A glutamate on the side of a helix, one turn from a lysine, marks this site on a four helix bundle protein from Endozoicomonas. The binder is an antibody Fv. All structures and binding effects described here are computed, and none has been measured.

Target: MSNYKDLLVWQMSIELVKDIYRLIPKLPDSERYNLSDQMKRSAVSVPSNIAECAGRGSNKDYLRFLYIARGSLRELETQLIIIGELEFYKPVALLEKVNTLSKMLAGLVNAIKYAA

Starting design: VH: DVQLQESGPSLVKPSQTLSLTCSVTGDSITNKWWSWIRKFPGNRLEYMGYVSSSGSTYYNPSLKSRISITRDTSKNQYYLDLNSVTTEDTATYYCANLENGYWGQGTLVTVSA VL: DIVLTQSPATLSVTPGNSVSLSCRASQSVKMNLHWYQQKSHESPRLLIKYASELASGIPSRFSGSGSGTDFTLSINSVETEDFGMYFCQQNYKRPMTFGGGTKLEIK

Predicted structure:
């Protein structure tokens, strides 16, 4: 609860934000404003909601923000699949990073949800 | 298949800089997080630090700013520099990606006069 | 730093018997506790991820349980190839830390 910046899941989510921002210039110019804005929002939401968990005093609130983070990560995963299906970019390396972060986040959710 | 291999000197004199290289094959070092870990005589493991997929670094505060981790993406290598070594830095040094359980073979570095 | 305390330090077992190894964390690491095996002159080998998830290629006689501060690695019907050192490791908070190890040796 005290220092969320030392949580590895938060550090990895910050790295994912960097990866998405580096991807944006590689997309077709016509898609930079629409798809790019959605991807940036989804990516930034992940560490933002992890940090919000650290500021809460109850497990119920903690889980609520973890679920929001998980939802944002799944949204981003879908957006990455879309850019691959549209052949704008091959997202294999980024999808691997999303999968790793998903596993860490699920572990955190499960530890709180089923620890009782 | 990702493989890691440490290289560097096996003997370093006190007060010198210990410099090691990790050569990575099977993936780009920009796709994963890469760590240095050491095992002291007596089987104690110490996490030293990492370089992230973006090139950001983290160092264990226990190393008191003696540590530097860098990388060369064109050679697909990352490096450890540990300054001002003493005999207490004698250990087997490993490069690793802990997330996937990939470890190098380890290299014993002895610090002695 | 999060301290991981493993017990016992040494465990002697006759092949075919089952054993349990303990790892206790100084504060909750949630489910972010992993187990490694290290045999003489070899690199560490990842056995269990996230307290209970068997790593790829690891025999099913290995299993993990626990959460928070108390974790257990179990080996059902120990085989001669299982002797060596076992370490727990947490990646919940930086710096990541390792337990002091349990040596599994033939009785």
């Amino acid at each position: 609860m005290s220092n969320y910046k030392d949580l590895l899941v938060w550090q990895m989510s910050i790295e994912l934000v960097k990866d998405i921002y580096r991807l944006i210039p590689k997309l077709p110019d016509s898609e930079r404003y629409n798809l790019s804005d959605q991807m940036k929002r989804s990516a930034v939401s992940v560490p933002s909601n992890i940090a919000e968990c650290a500021g809460r005093g109850s497990n119920k609130d903690y889980l609520r923000f973890l679920y929001i983070a998980r939802g944002s990560l799944r949204e981003l995963e879908t957006q990455l699949i879309i850019i691959g299906e549209l052949e704008f970019y091959k997202p294999v390396a980024l999808l691997e990073k999303v999968n790793t972060l998903s596993k860490m986040l699920a572990g955190l959710v499960n530890a709180i949800k089923y620890a009782a | 298949d990702v493989q890691l291999q440490e290289s560097g000197p096996s003997l370093v004199k006190p007060s010198q800089t210990l410099s090691l290289t990790c050569s990575v094959t099977g993936d780009s070092i920009t796709n994963k997080w890469w760590s240095w870990i050491r095992k002291f005589p007596g089987n104690r493991l110490e996490y030293m630090g990492y370089v992230s997929s973006s090139g950001s670094t983290y160092y264990n505060p226990s190393l008191k700013s003696r540590i530097s981790i860098t990388r060369d993406t064109s050679k697909n290598q990352y490096y450890l520099d540990l300054n001002s070594v003493t005999t207490e830095d004698t250990a087997t040094y490993y490069c690793a990606n802990l997330e996937n359980g990939y470890w190098g073979q380890g290299t014993l570095v002895t610090v002695s006069a | 730093d999060i301290v991981l305390t493993q017990s016992p330090a040494t465990l002697s077992v006759t092949p075919g018997n089952s054993v349990s190894l303990s790892c206790r964390a100084s504060q909750s690491v949630k489910m972010n506790l992993h187990w490694y095996q290290q045999k003489s002159h070899e690199s560490p080998r990842l056995l269990i991820k996230y307290a209970s998830e068997l790593a790829s290629g690891i025999p099913s006689r290995f299993s993990g349980s626990g959460s928070g501060t108390d974790f257990t690695l179990s080996i059902n019907s120990v085989e001669t190839e299982d002797f060596g050192m076992y370490f727990c490791q947490q990646n919940y908070k930086r710096p990541m830390t390792f337990g002091g190890g349990t040596k599994l040796e033939i009785k």

Binder residues carry H: (heavy chain) or L: (light chain), and target residues have no prefix. Numbering is sequential along each chain. Each trial is compared with the current lead, initially the starting design.

## Trial 1: CDR-L3

What does L:R94K do? It is predicted to bind far worse and is dropped. Arginine forms a salt bridge with D6 and a hydrogen bond to Q11. Lysine loses both, though the backbone bond to D6 survives. Positive charge alone seems insufficient, probably because arginine's broad guanidinium group can serve both partners.

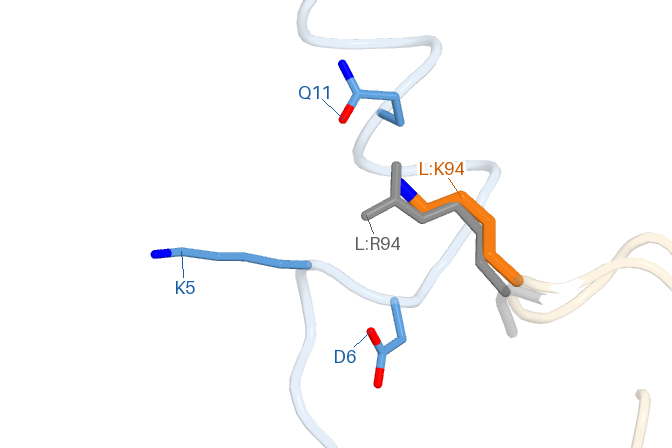
L:R94K near K5, D6 and Q11, with the old side chain gray, the new one orange and target residues blue. The close-ups each come from a single predicted structure, whose polar contacts are dashed; the text goes by what most predictions agree on, which may be fewer bonds.

## Trial 2: CDR-H3 and CDR-L1

How does H:N100Y/L:M31D fare? It comes out ahead in the prediction and becomes the current lead. H:N100 has no stable contact, whereas the longer tyrosine reaches E96 with a hydrogen bond. L:M31 lies against G107 and A111, and the shorter aspartate keeps only G107. This trial cannot apportion the gain.

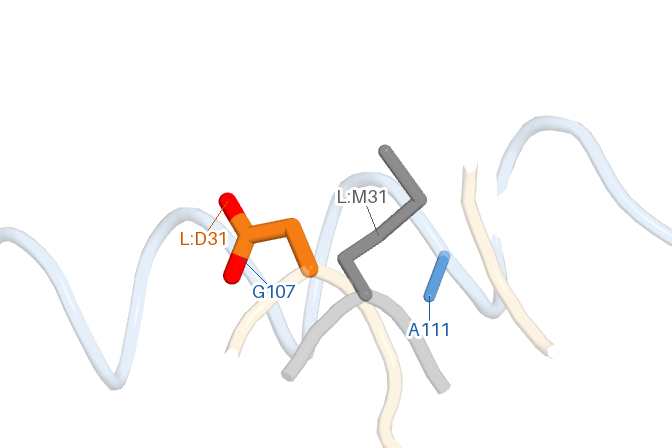
L:M31D beside G107 and A111.

## Trial 3: CDR-L1 and CDR-L3

What follows from L:K30R/L:Y92R? The pair is predicted to impair binding, so the lead stands. L:R30 rests on L108 and A111 as lysine did. L:R92 keeps L7 and the backbone bond to L8 but loses tyrosine's contact with L108. A charged side chain may suit these leucines less well than a ring.

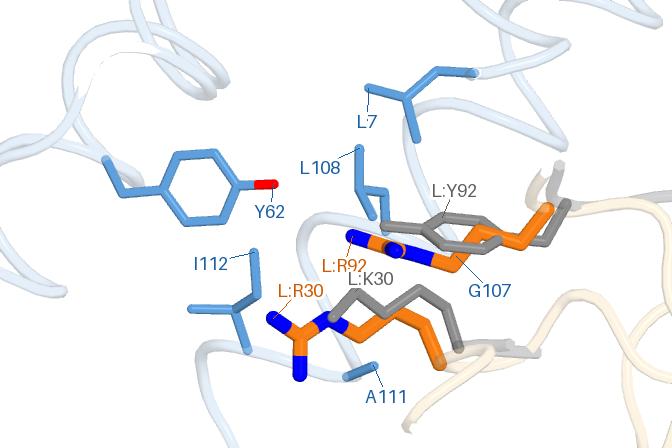
L:Y92R and L:K30R with L7, Y62, G107, L108, A111 and I112.

## Trial 4: CDR-H1

What is the effect of H:W33F? It is predicted to improve binding and is carried forward. Phenylalanine keeps tryptophan's contacts with Q11, M12 and E15 and adds L8, while H:E99 shifts from T100 to M12. The smaller ring appears to settle better into this partly hydrophobic patch.

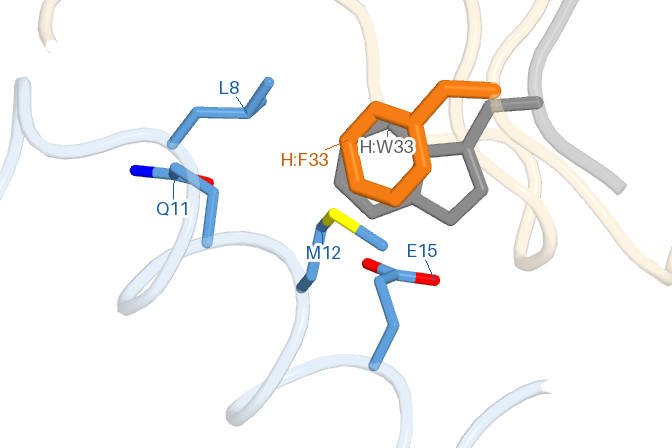
H:W33F among L8, Q11, M12 and E15.

## Trial 5: CDR-H1 and CDR-L3

Where does H:N31Y/L:Y92P land? It falls far behind in the prediction and is discarded. H:N31 only grazes A93 and K97, and tyrosine leans on A93. Proline retains the backbone bond to L8 but gives up L7 and L108, and neighbouring L:K93 leaves L7 too. Uncovering these leucines is a plausible cost, though the replacements are not separated.

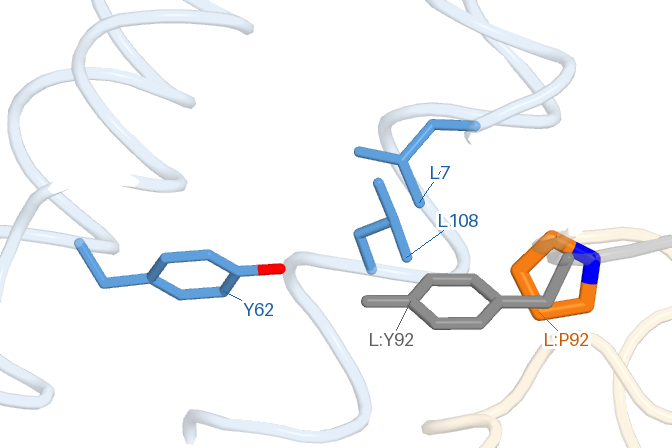
L:Y92P near L7, Y62 and L108.

## Trial 6: CDR-H2 and CDR-L3

How about H:S52D/L:N91V? This design is predicted to bind much worse than the lead, which stays. The H:S52 hydroxyl hydrogen-bonds to E15, whereas aspartate puts a negative charge beside that glutamate, probably turning attraction into repulsion. L:N91 sits against L8, and valine only brushes L8 and M104, which may add to the loss.

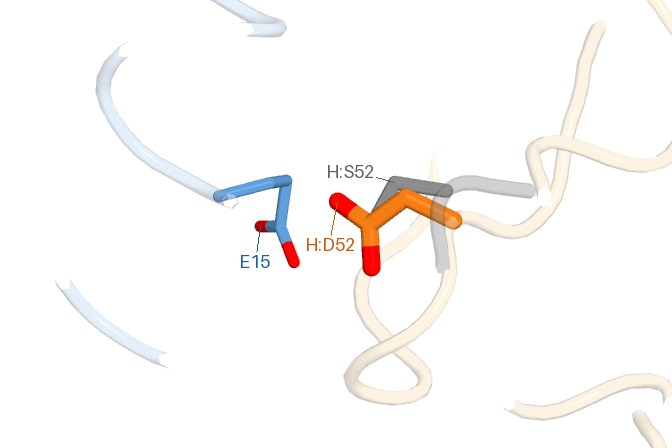
H:S52D next to E15.

## Trial 7: CDR-H2 and CDR-L1

What happens with H:Y50R/L:D31S? The combination is predicted to be deleterious and is not kept. Arginine turns tyrosine's faint contact with Q11 into a hydrogen bond, while serine loosens aspartate's contact with G107. Elsewhere, H:S56 loses its bond to K18 and L:R94 its bond to the K5 backbone, so the new bond may not repay the disturbance.

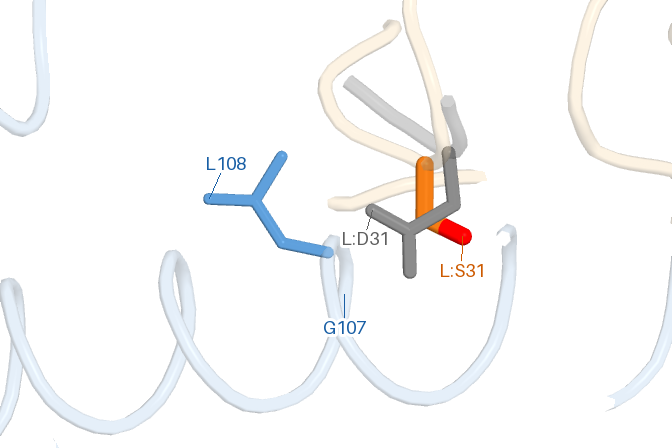
L:D31S beside G107 and L108.

## Trial 8: CDR-H2 and CDR-L1

What does H:S53D/L:K30A bring? It is predicted to bind better and takes over as the current lead. H:S53 hydrogen-bonds to E15, and aspartate trades that for a salt bridge with K97, despite lying near the acidic E15 and D19. Alanine largely withdraws from L108 and A111, where lysine rested. The salt bridge may outweigh the repulsion, but removing the lysine could also contribute.

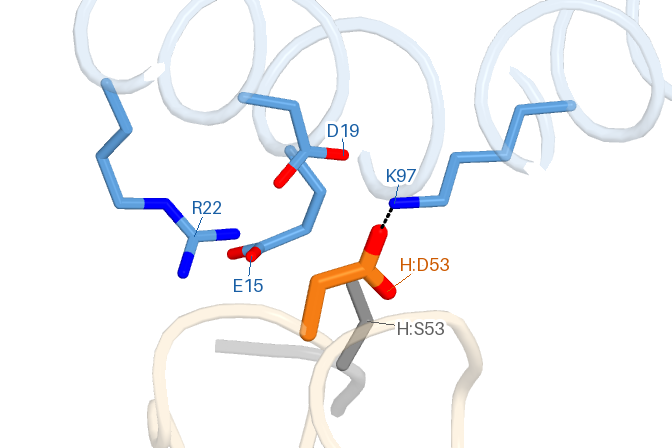
H:S53D with E15, D19, R22 and K97.

## Trial 9: CDR-L3

How does L:Y92F/L:M96Y compare? It comes out behind in the prediction, leaving the lead unchanged. Phenylalanine preserves tyrosine's contacts with L7, L8 and L108. L:M96 has no lasting target contact, but tyrosine there reaches L8, and H:F33 loses that leucine. The added ring may crowd a space already well filled.

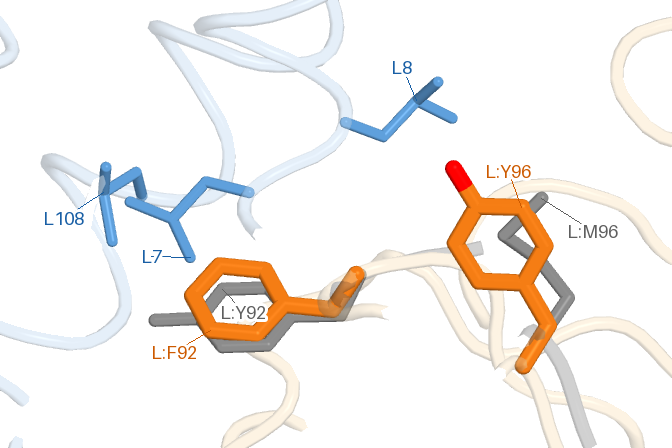
L:Y92F and L:M96Y near L7, L8 and L108.

## Trial 10: CDR-H3

What does the reversion H:Y100N do? It is predicted to be neutral, and tyrosine stays. In the current lead H:Y100 hydrogen-bonds to T100, while asparagine holds no contact. That bond seems dispensable, hinting that L:M31D mattered more in trial 2, although the surrounding design has since changed.

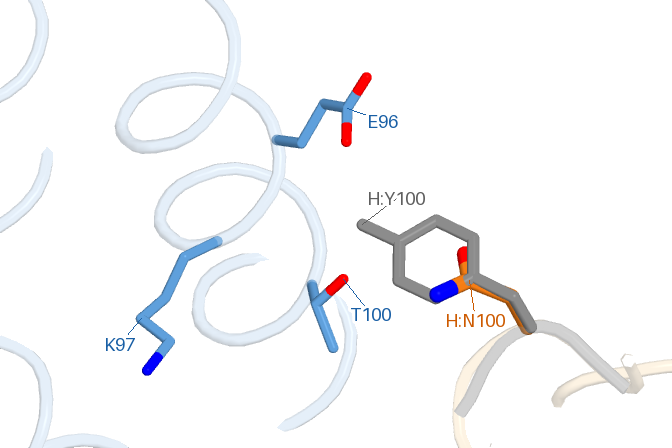
H:Y100N near E96, K97 and T100.

## Trial 11: CDR-L3

What about L:Y92F alone? Predicted binding is about the same, so the lead is retained. Either ring covers L7 and L108 with the backbone bond to L8 intact, suggesting that the hydroxyl adds little. This points to L:M96Y as the liability in trial 9.

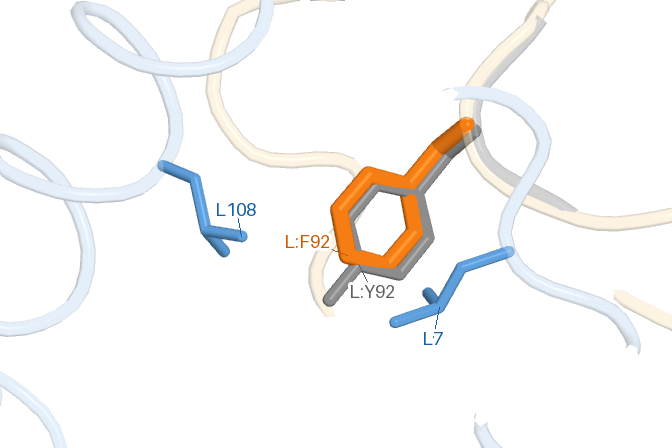
L:Y92F beside L7 and L108.

## Trial 12: CDR-H1 and CDR-L1

How does H:N31A/L:D31N turn out? It draws level in the prediction and is not adopted. H:A31 replaces asparagine's glancing contacts with a backbone hydrogen bond to K97. L:N31 sits closer against G107 than aspartate and bonds to the K103 backbone. The contacts do not explain why no gain follows.

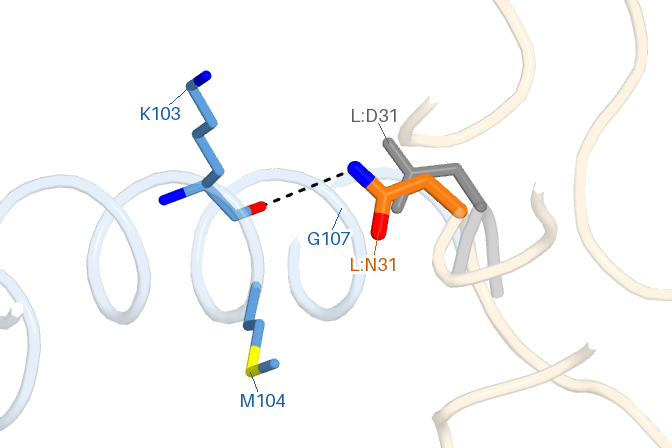
L:D31N with K103, M104 and G107.

## Trial 13: CDR-H2 and CDR-H3

What comes of H:S56K/H:Y100Q? The pair is predicted to be neutral, and the lead carries on. Lysine exchanges serine's hydrogen bond to K18 for one to Q11, and glutamine bonds to T100 as tyrosine did. These look like even trades between polar groups.

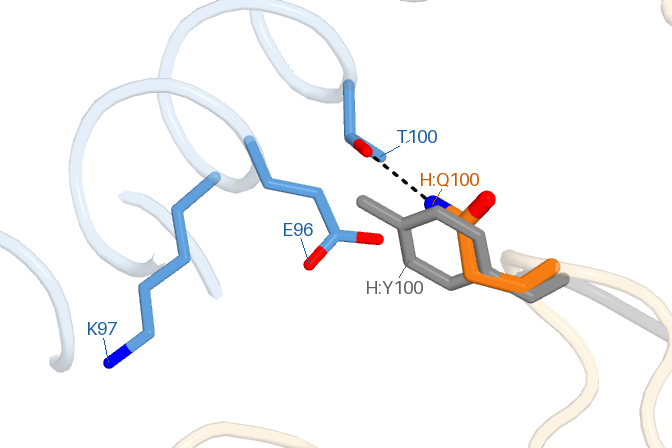
H:Y100Q near E96, K97 and T100.

## Trial 14: CDR-H2 and CDR-L1

What is the result of H:Y50F/L:A30P? It is predicted to impair binding severely and is set aside. Phenylalanine presses closer to Q11 than tyrosine, and proline closer to G107 and A111 than alanine, but L:R94 no longer lies against Q11. Proline may strain its loop, or the missing hydroxyl may unsettle the area around Q11.

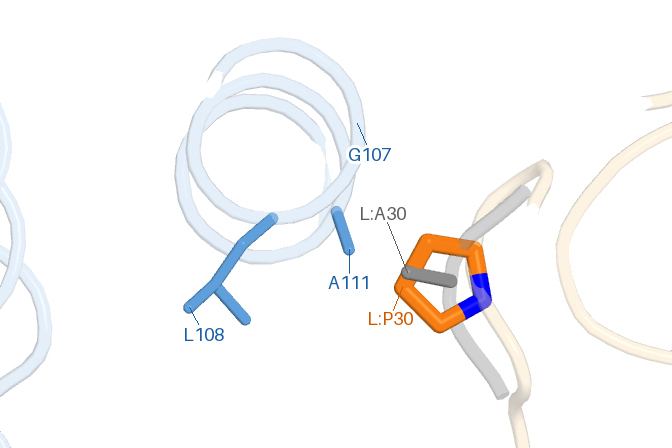
L:A30P beside G107, L108 and A111.

## Trial 15: CDR-H3

How does H:Y100L perform? The prediction is essentially unchanged, and so is the lead. Leucine cannot form tyrosine's hydrogen bond to T100 and only skims E96 and T100. As with asparagine and glutamine, the position appears tolerant of uncharged side chains.

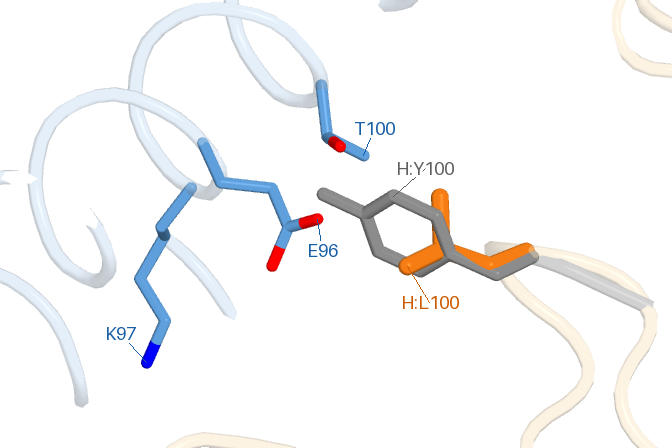
H:Y100L near E96, K97 and T100.

## Trial 16: CDR-H2 and CDR-H3

What does H:Y50G/H:Y100E do? It ends up far behind in the prediction and is dropped. The light touch on Q11 and the bond to T100 both vanish, and H:F33 comes away from L8, Q11 and M12. H:Y50 may therefore support that ring, which glycine cannot do. Glutamate could also be unwelcome near E96.

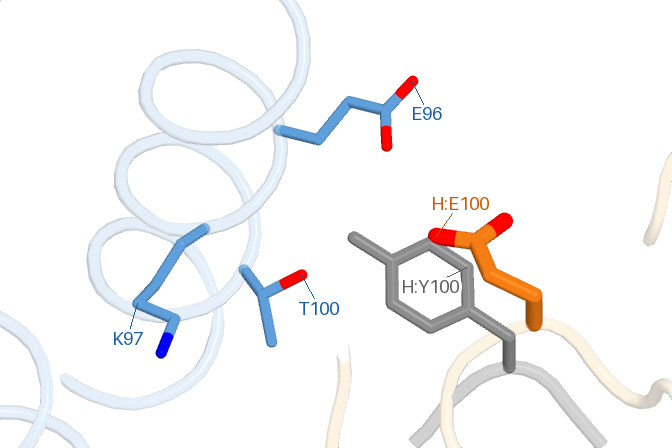
H:Y100E near E96, K97 and T100.

## Trial 17: CDR-H1 and CDR-L3

Where does H:N31H/L:N91D leave the design? It is predicted to bind worse, so the lead holds. Histidine rests on A93, which asparagine only grazed. Aspartate keeps asparagine's contact with L8, but a charge against a leucine is probably costly to shield from water. H:F33 also slips off Q11, and L:R94 loosens against D6.

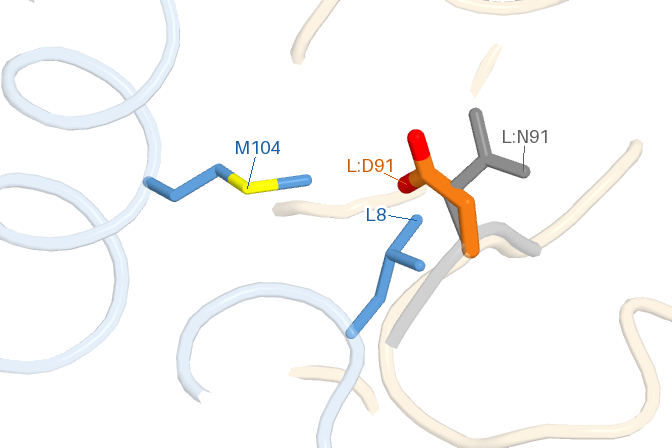
L:N91D beside L8 and M104.

## What the target wants

The best design overall comes from trial 8. It carries H:W33F/H:S53D/H:N100Y/L:K30A/L:M31D and is predicted to bind far better than the starting design, with a confidently modelled interface.

Final design: VH: DVQLQESGPSLVKPSQTLSLTCSVTGDSITNKFWSWIRKFPGNRLEYMGYVSDSGSTYYNPSLKSRISITRDTSKNQYYLDLNSVTTEDTATYYCANLEYGYWGQGTLVTVSA VL: DIVLTQSPATLSVTPGNSVSLSCRASQSVADNLHWYQQKSHESPRLLIKYASELASGIPSRFSGSGSGTDFTLSINSVETEDFGMYFCQQNYKRPMTFGGGTKLEIK

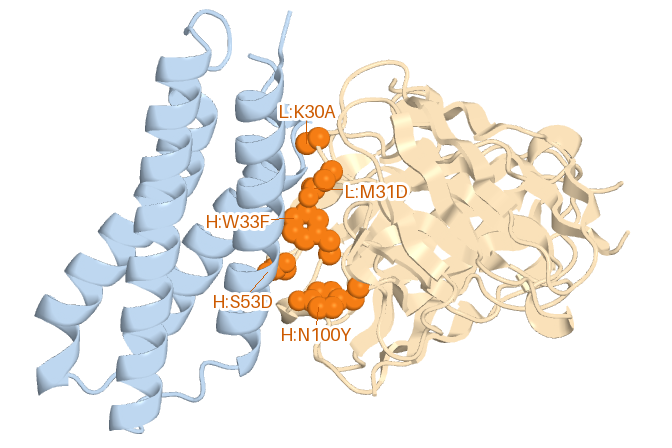
The final complex, with the target pale blue, the binder pale orange and side chains that differ from the start as orange spheres.

The predictions favor arginine at L:94 to engage D6 and Q11, and phenylalanine over tryptophan at H:33, across L8, Q11, M12 and E15. At L:92, tyrosine and phenylalanine cover L7 and L108 about equally well.

Evidence from paired replacements is less direct. It favors serine at H:52 for E15, aspartate at H:53 where K97 is within reach, tyrosine at H:50 and asparagine at L:91. Alanine at L:30 and aspartate or asparagine at L:31 suit the surface around G107. H:100 accepts varied uncharged residues.

The predictions argue against lysine at L:94 and tyrosine at L:96. More tentatively, they discourage aspartate at H:52 or L:91, proline at L:30, glycine at H:50 and losing the ring at L:92. An added contact is no guarantee of better predicted binding, especially when it disturbs H:F33 or L:R94.